# Editing a minibinder against a bacterial N-acetyltransferase

The starting design was a helical minibinder of 67 residues, modelled against the [ribosomal protein bS18]-alanine N-acetyltransferase of Terriglobia.

Target sequence: MSKSGAEAPRRVNPALQIRPASRDDLPAIAAIQSASPQASSWEPLDYDCYVAVEDGIIRGFLVTRRTAPDEAEILNLAVDPSFRRRGIAKRLAQNALRTSPGRWFLEVRESNRAAIALYESLGFRPVGTRQNYYEHPPEAAIVMSFFS

Starting binder sequence: MSKEEEIKEFSIDLYNKLKKYPGEEEAKEVIKEVIEILEKVKDSDEKFQNTKEFIYNFLINEYVLKQ

Predicted starting complex, target first:
């Protein structure tokens, strides 16, 4: 019995680990952020940062913020361009949702179908729209929410 | 302003904000690392400003806001 001829998608390395970022991670995280086409503009806030590590190398990171005892936000999620579409972003988000139960929110560009599909696969649903939220180019944000 | 001048001004400002929290020796090491990072991306205005903003937010949060 043969497969459909499609190459199997790469799977996340079982040795992939997710841990809180530390100061020493800065060069690796900055490199990933600088390679991301949609850099976040964010003010210094009391937030948490987590990294995904494979073979001793940081492949992605997630920034979250708790806004209330039962409420949190995803502020930024980025993966090394060479390692995208391997489930790393999903693993980062799942780890955050599992370890900080409650209501979660995020904003995503209306046109970013890949990110929207990722968040829907995690159980996020659209709950609103913010007009003129993004710039360069101007675009609405879809606000998405999840209860965990 | 040249990228060299921007790096210098940014580094001085950041050092002065950080040195109270991890101490001067650690702050100097962090700043040396920051300079190295920014040098790698200085040829792209977009990457340079994006990386600068990220570094600032990350380090202020790590050292100053989480005290």
């Amino acid at each position: 019995m043969s497969k459909s001829g499609a190459e199997a998608p790469r799977r996340v390395n079982p040795a992939l680990q997710i841990r809180p970022a530390s100061r020493d991670d800065l060069p690796a995280i900055a490199a990933i952020q600088s390679a991301s086409p949609q850099a976040s503009s964010w003010e210094p806030l009391d937030y948490d940062c987590y990294v995904a590590v494979e073979d001793g190398i940081i492949r992605g990171f997630l920034v979250t913020r708790r806004t209330a005892p039962d409420e949190a936000e995803i502020l930024n999620l980025a993966v090394d361009p060479s390692f995208r579409r391997r489930g790393i972003a999903k693993r980062l988000a799942q780890n955050a949702l599992r370890t900080s139960p409650g209501r979660w929110f995020l904003e995503v560009r209306e046109s970013n179908r890949a990110a929207i599909a990722l968040y829907e696969s995690l159980g996020f649903r659209p709950v609103g729209t913010r007009q003129n939220y993004y710039e360069h180019p101007p675009e609405a944000a879809i606000v998405m929410s999840f209860f965990s | 302003m040249s990228k060299e001048e921007e790096i210098k001004e940014f580094s001085i400002d950041l050092y002065n904000k950080l040195k109270k929290y991890p101490g001067e020796e650690e702050a100097k090491e962090v700043i040396k690392e920051v300079i190295e990072i920014l040098e790698k991306v200085k040829d792209s205005d977009e990457k340079f400003q994006n990386t600068k903003e990220f570094i600032y937010n990350f380090l202020i949060n790590e050292y100053v806001l989480k005290q």

The binder's third helix formed most of the interface, with help from the second. Binder residues Ile37, Phe54 and Phe58 gathered around Leu26 on a target helix, while Asn57, Asn61 and Lys66 hydrogen-bonded to the backbone of a target loop that includes Trp42 and Tyr47.

All structures, and every gain, loss or retention of binding, were computed rather than measured. Each round began from the running best, initially the starting design.

## 1. Lys66 to Arg

Binder Lys66, near the end of the third helix, formed a salt bridge with target Asp48 and a hydrogen bond to the Tyr47 backbone. With Arg in its place, predicted binding was essentially unchanged, and Lys stayed. Arg made the same interactions, suggesting that either long, positively charged side chain could serve here.

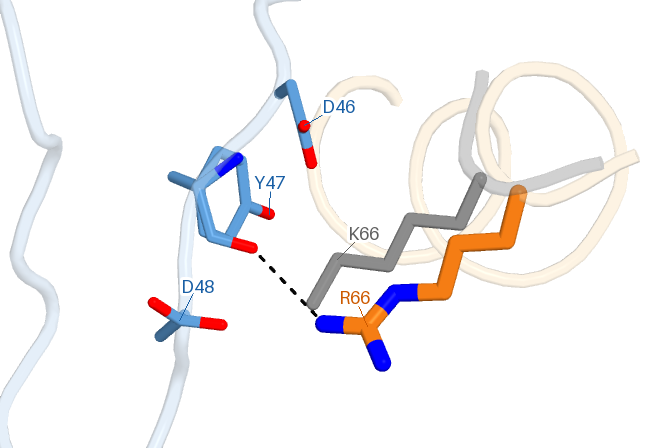
Lys66 to Arg near target Asp46, Tyr47 and Asp48, with the old side chain gray, the new one orange and target residues blue. In every panel, a dashed line is a polar contact in that particular model; some don't hold up in repeat predictions, and the text doesn't count them.

## 2. Glu53 to Lys

Glu53, on the binder's third helix, only grazed target Ser41 and Trp42. Changing it to Lys improved predicted binding, and the variant became the running best. Lys53 rested against Ser41, while binder Phe58 lost contact with target Cys49. The longer side chain may have reached the loop more easily, although the charge reversal could also have mattered.

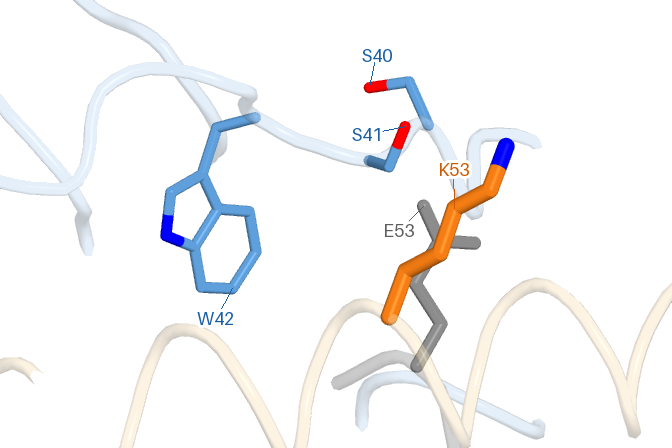
Glu53 to Lys beside target Ser40, Ser41 and Trp42.

## 3. Val41 to Asp

Val41, on the binder's second helix, had marginal contact with target Ser34. Replacing it with Asp left predicted affinity about the same, so the edit was not kept. Asp41 hydrogen-bonded to Ser34, and binder Phe54 gained contact with target Phe61. A new hydrogen bond may add little when its partners must give up bonds to water.

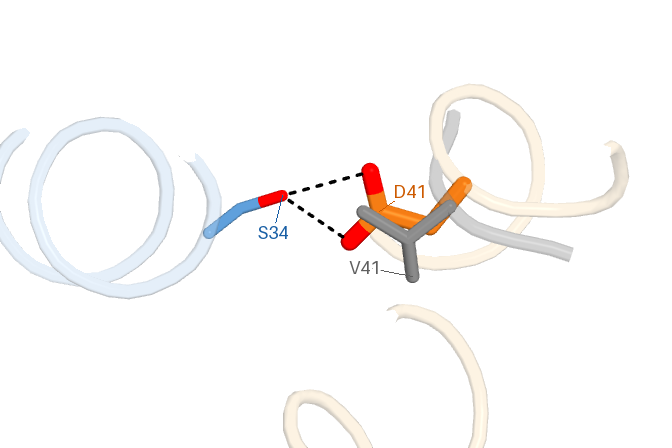
Val41 to Asp beside target Ser34.

## 4. Lys66 to Ser

In the running best, binder Lys66 hydrogen-bonded to the backbone of target Tyr47. The Ser variant was predicted to bind more weakly and was set aside. Ser66 made no stable contact with the target, probably because it lacked both the reach and the charge shared by Lys and Arg.

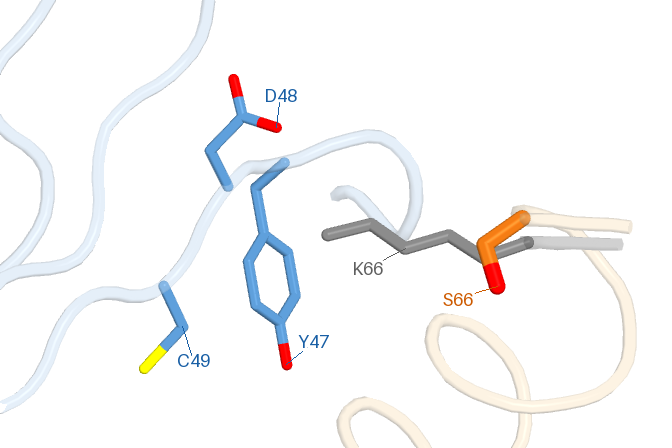
Lys66 to Ser near target Tyr47, Asp48 and Cys49.

## 5. Ile37 to Val

Ile37, on the binder's second helix, lay against target Leu26, Pro27 and Ala30. Shortening it to Val was expected to reduce affinity greatly, and Ile was retained. The variant could not be placed reliably on the target, so its contacts were unknown. Val is only one carbon smaller, which suggests that this nonpolar patch needed a close fit.

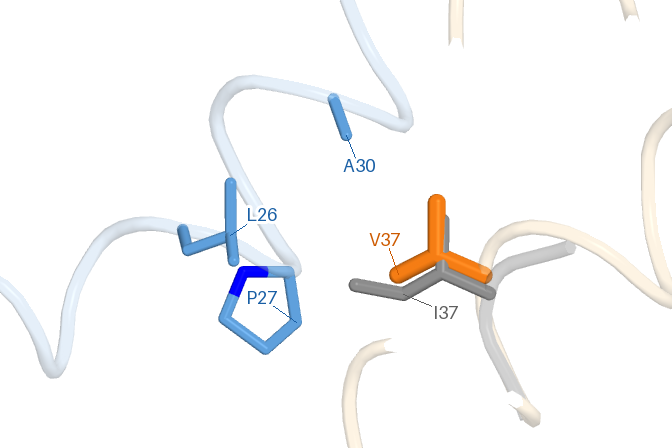
Ile37 to Val with target Leu26, Pro27 and Ala30.

## 6. Glu62 to Tyr

Glu62, on the binder's third helix, brushed target Ala21, Ser22 and Arg23. With Tyr there, the design was predicted to bind more tightly and became the running best. Tyr62 packed against Ser22 and Arg23, and binder Lys66 gained a salt bridge with target Asp46. The ring probably offered these target residues a broader packing surface than Glu had.

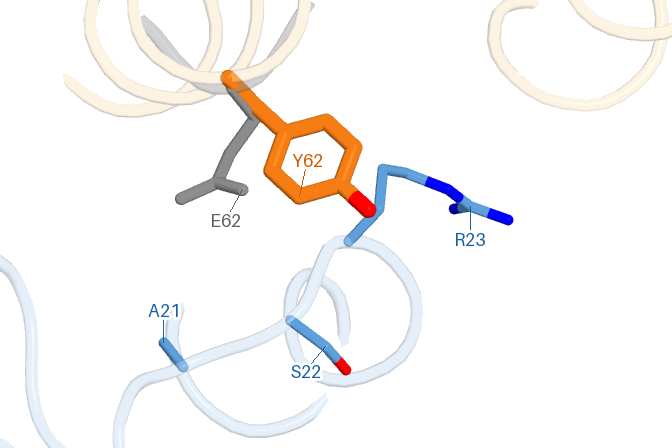
Glu62 to Tyr beside target Ala21, Ser22 and Arg23.

## 7. Glu6 to Gln, Ile12 to Glu, Pro22 to Ile and Ile55 to Val

Glu6, Ile12 and Pro22, on the binder's first helix, had no lasting target contacts, while Ile55 on the third skimmed target Leu26. Together, the four edits improved predicted binding, and all were carried forward.

Val55 settled against Leu26, and binder Tyr63 gained a hydrogen bond to target Arg23. The new first-helix residues still did not engage the target. A better fit at position 55 was plausible, but so was an effect on the binder's own fold, and no edit was tested alone.

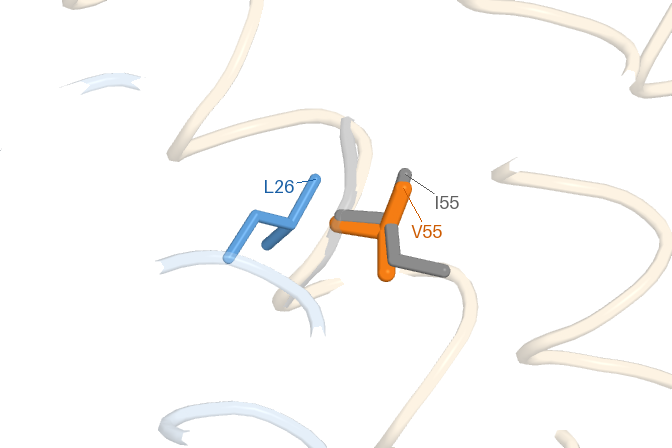
Ile55 to Val beside target Leu26.

## 8. Tyr62 to Phe

Binder Tyr62 lay against target Ser22 and Arg23, and the edit to Phe removed its hydroxyl group. Predicted binding was about the same, so Tyr remained.

Phe62 kept only the Ser22 contact. Binder Val30 and Leu59 lost contact with Arg23, while Lys53 gained contact with target Trp42. The hydroxyl thus appeared dispensable as long as the ring was present.

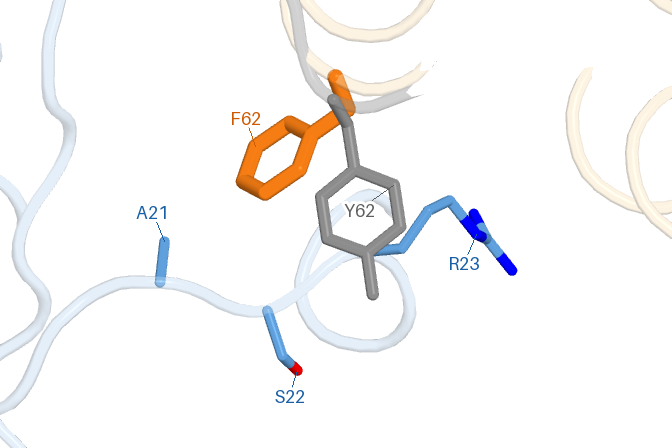
Tyr62 to Phe near target Ala21, Ser22 and Arg23.

## 9. Lys66 to Tyr

By now, binder Lys66 formed salt bridges with target Asp46 and Asp48. Substituting Tyr reduced predicted binding, and the edit was dropped. Tyr66 found no stable target contact. Since both small Ser and bulky Tyr fell short where Arg did not, positive charge probably mattered more than size beside these acidic residues.

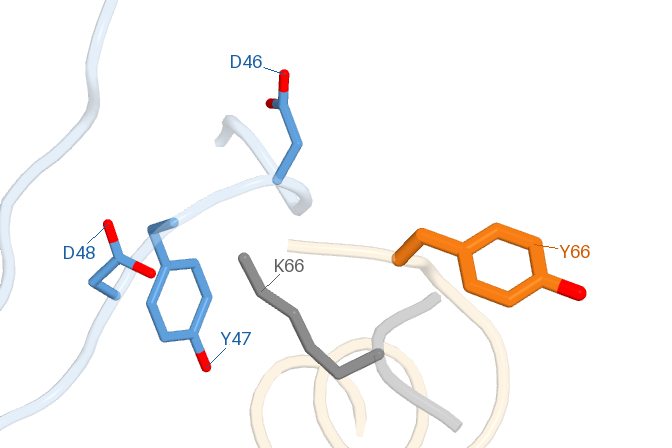
Lys66 to Tyr near target Asp46, Tyr47 and Asp48.

## 10. Tyr62 to Leu

Binder Tyr62, still resting on target Ser22 and Arg23, was exchanged for Leu. The edit was expected to reduce affinity and was not adopted. Leu62 touched Arg23 but not Ser22. Binder Phe58 and Leu59 also lost contact with Arg23, as did Asn57 with target Leu45. A branched hydrophobic side chain apparently could not stand in for a flat ring.

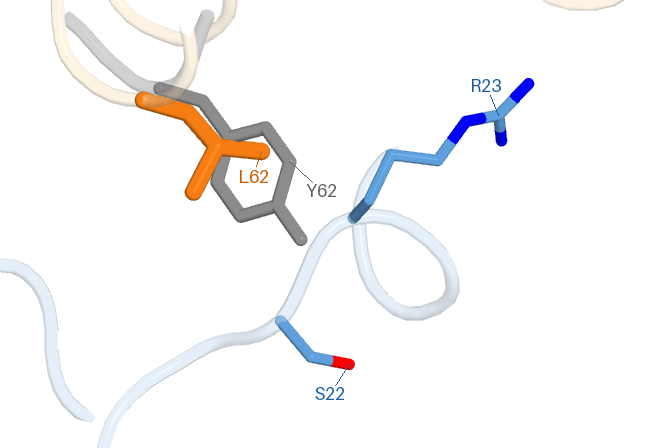
Tyr62 to Leu beside target Ser22 and Arg23.

## 11. Tyr62 to Glu

This edit replaced the binder's ring over target Ser22 and Arg23 with the original Glu. Predicted binding fell sharply, and Tyr stayed. Glu62 contacted Arg23 without forming a salt bridge, the Ser22 contact disappeared, and binder Leu59 parted from Arg23. Aromatic packing seemed to suit this spot better than a charge opposite to the arginine's.

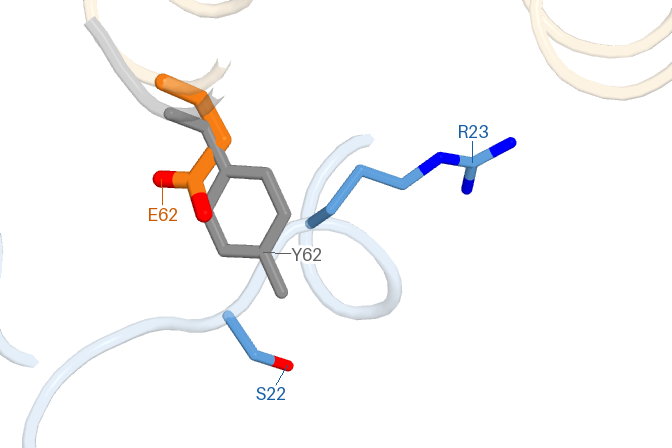
Tyr62 to Glu beside target Ser22 and Arg23.

## 12. Phe58 to Ala

Phe58, on the binder's third helix, nestled among target Ala21, Arg23, Leu26 and Ile29, and its backbone hydrogen-bonded to target Tyr47. The Ala variant was predicted to bind far more weakly and was discarded. No reliable bound arrangement emerged. Removing the ring presumably left a gap in the hydrophobic center of the interface.

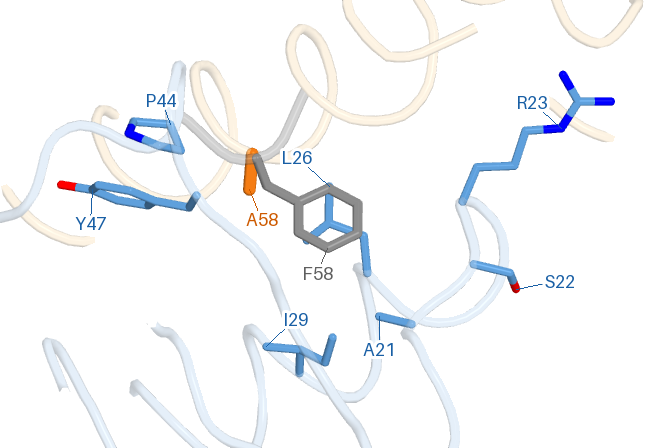
Phe58 to Ala with target residues including Ala21, Arg23, Leu26, Ile29 and Tyr47.

## 13. Leu65 to Ile

Leu65, late in the binder's third helix, touched Leu45 and Asp46 of the target loop. The edit to Ile was expected to enhance affinity, and this variant became the running best. Ile65 touched the same residues, so the contacts did not explain the gain. Its different branching may have fitted the loop more closely.

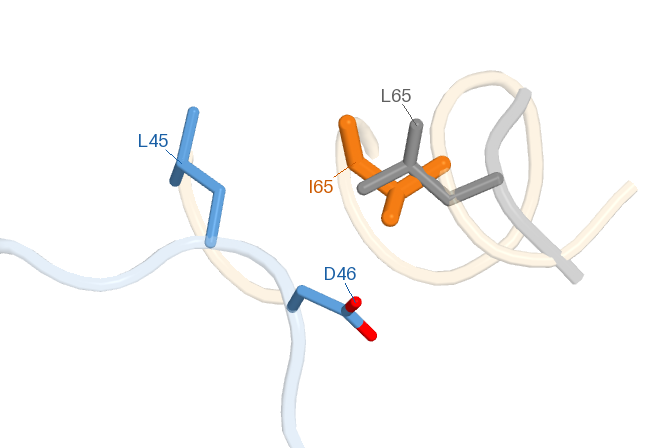
Leu65 to Ile beside target Leu45 and Asp46.

## 14. Ser44 to Asp, Asn57 to Arg, Tyr62 to Glu and Lys66 to Arg

Ser44 sat in a binder loop without stable target contact. Binder Asn57 hydrogen-bonded to the backbone of target Trp42, touched Leu45 and bonded through its own backbone to Tyr47. Tyr62 covered target Ser22 and Arg23, and Lys66 engaged target Asp46, Asp48 and the Tyr47 backbone. The four edits together greatly reduced predicted binding, and none was kept.

Arg57 formed a salt bridge with target Glu43 and still touched Leu45, but lost the hydrogen bonds. Glu62 and Arg66 scarcely reached the target, and Asp44 remained unengaged. Binder Leu59 lost contact with Arg23, and Asn61 lost its bond to the Leu45 backbone. Glu62 probably contributed, given round 11, but the other edits' shares could not be separated.

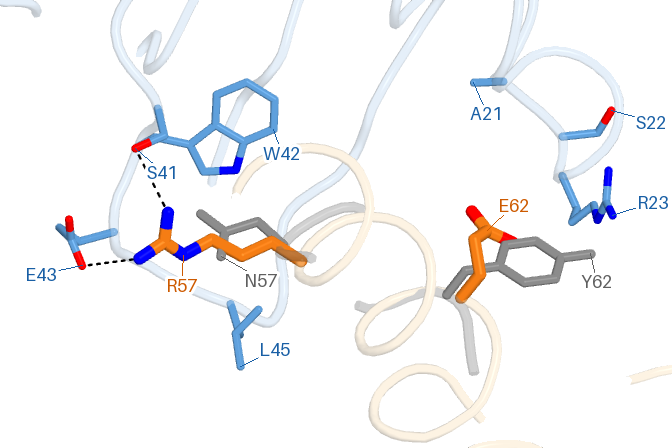
Asn57 to Arg and Tyr62 to Glu with target residues including Ser22, Arg23, Trp42, Glu43 and Leu45.

## 15. Phe58 to Asp

In the running best, the ring of binder Phe58 contacted target Arg23, Leu26 and Ile29. Introducing Asp caused a large drop in predicted affinity, so Phe was retained. The variant's position on the target was uncertain. Like Ala, Asp removed the ring, and it probably added the cost of placing a charge against nonpolar side chains.

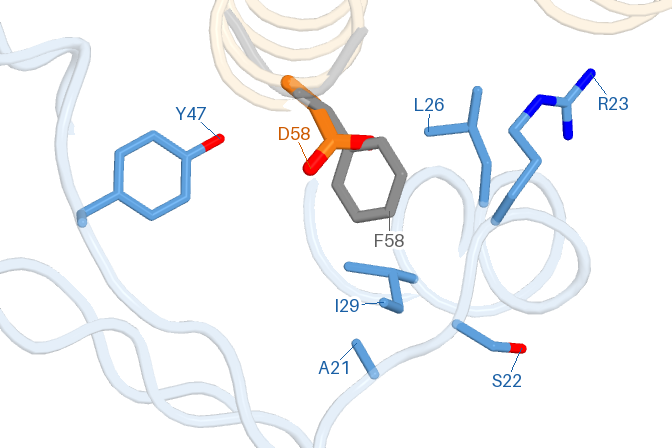
Phe58 to Asp, overlaid on the earlier design's pose, with target residues including Arg23, Leu26, Ile29 and Tyr47.

## 16. Ile37 to Phe

Binder Ile37, which sat against target Leu26 and Pro27, was enlarged to Phe. The variant was predicted to bind much more weakly and was set aside. Phe37 only grazed Pro27, while binder Glu33 lost contact with Pro27 and Val55 with Leu26. The ring may have been too bulky for the helices to pack closely. Taken with Val, this suggested a narrow tolerance for size and shape.

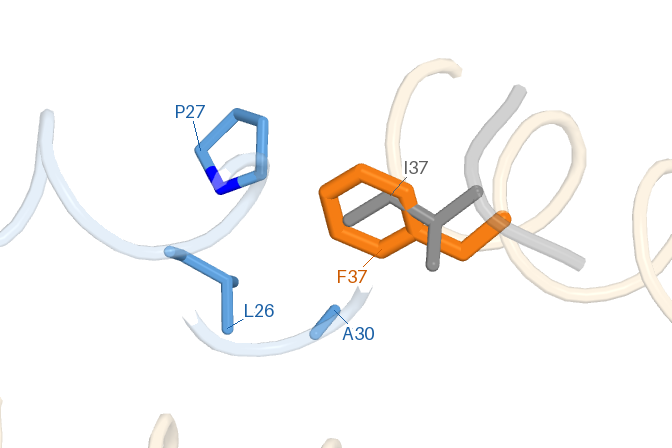
Ile37 to Phe near target Leu26, Pro27 and Ala30.

## 17. Ile37 to Phe, Asn57 to Tyr, Leu59 to Lys and Lys66 to Trp

On the target helix, binder Ile37 touched Leu26 and Pro27, and binder Leu59 touched Arg23 and Leu26. Asn57 engaged target Trp42, Leu45 and Tyr47, while Lys66 engaged target Asp46, Tyr47 and Asp48. With all four edits, predicted binding was greatly reduced, and the running best stood.

The modelled complex was too uncertain to assign contacts. Phe37 had been very unfavorable alone and might have sufficed to explain the loss, so little could be concluded about the other edits.

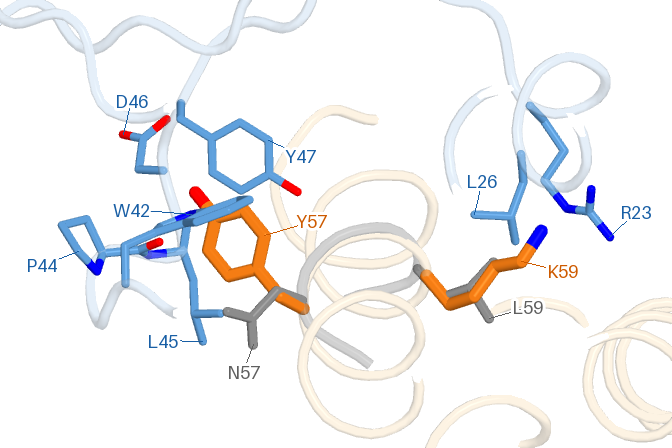
Asn57 to Tyr and Leu59 to Lys, overlaid on the earlier design's pose, with target residues including Arg23, Leu26, Trp42, Leu45 and Tyr47.

## The final design and what the target favors

The best design overall came from round 13 and was predicted to bind far more tightly than the start, with a confidently modelled interface. It carried Glu6 to Gln, Ile12 to Glu, Pro22 to Ile, Glu53 to Lys, Ile55 to Val, Glu62 to Tyr and Leu65 to Ile.

Final binder sequence: MSKEEQIKEFSEDLYNKLKKYIGEEEAKEVIKEVIEILEKVKDSDEKFQNTKKFVYNFLINYYVIKQ

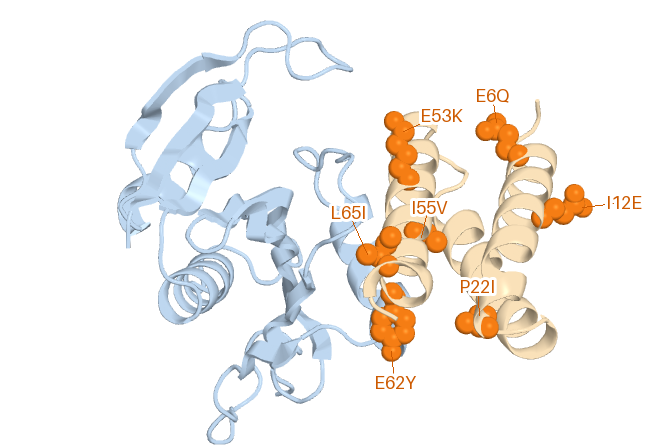
The final complex, with the target pale blue, the binder pale orange and side chains that differ from the start as orange spheres.

The predictions favored a closely fitted hydrophobic core around target Leu26, with Ile at binder position 37 and Phe at 58. Binder Phe54, Val55 and Leu59 completed that core, and Asn57 and Asn61 hydrogen-bonded to the target loop's backbone, although none of these five was tested alone.

Around the core, the predictions favored an aromatic ring at binder position 62, by target Ser22 and Arg23, and a long, positively charged side chain at 66, by target Asp46 and Asp48. Along the target loop, they preferred Lys to Glu at binder position 53 and Ile to Leu at 65. The changes to avoid, by these predictions, were shrinking or enlarging Ile37, putting a small or acidic residue at 58, losing the ring at 62 and removing the charge at 66.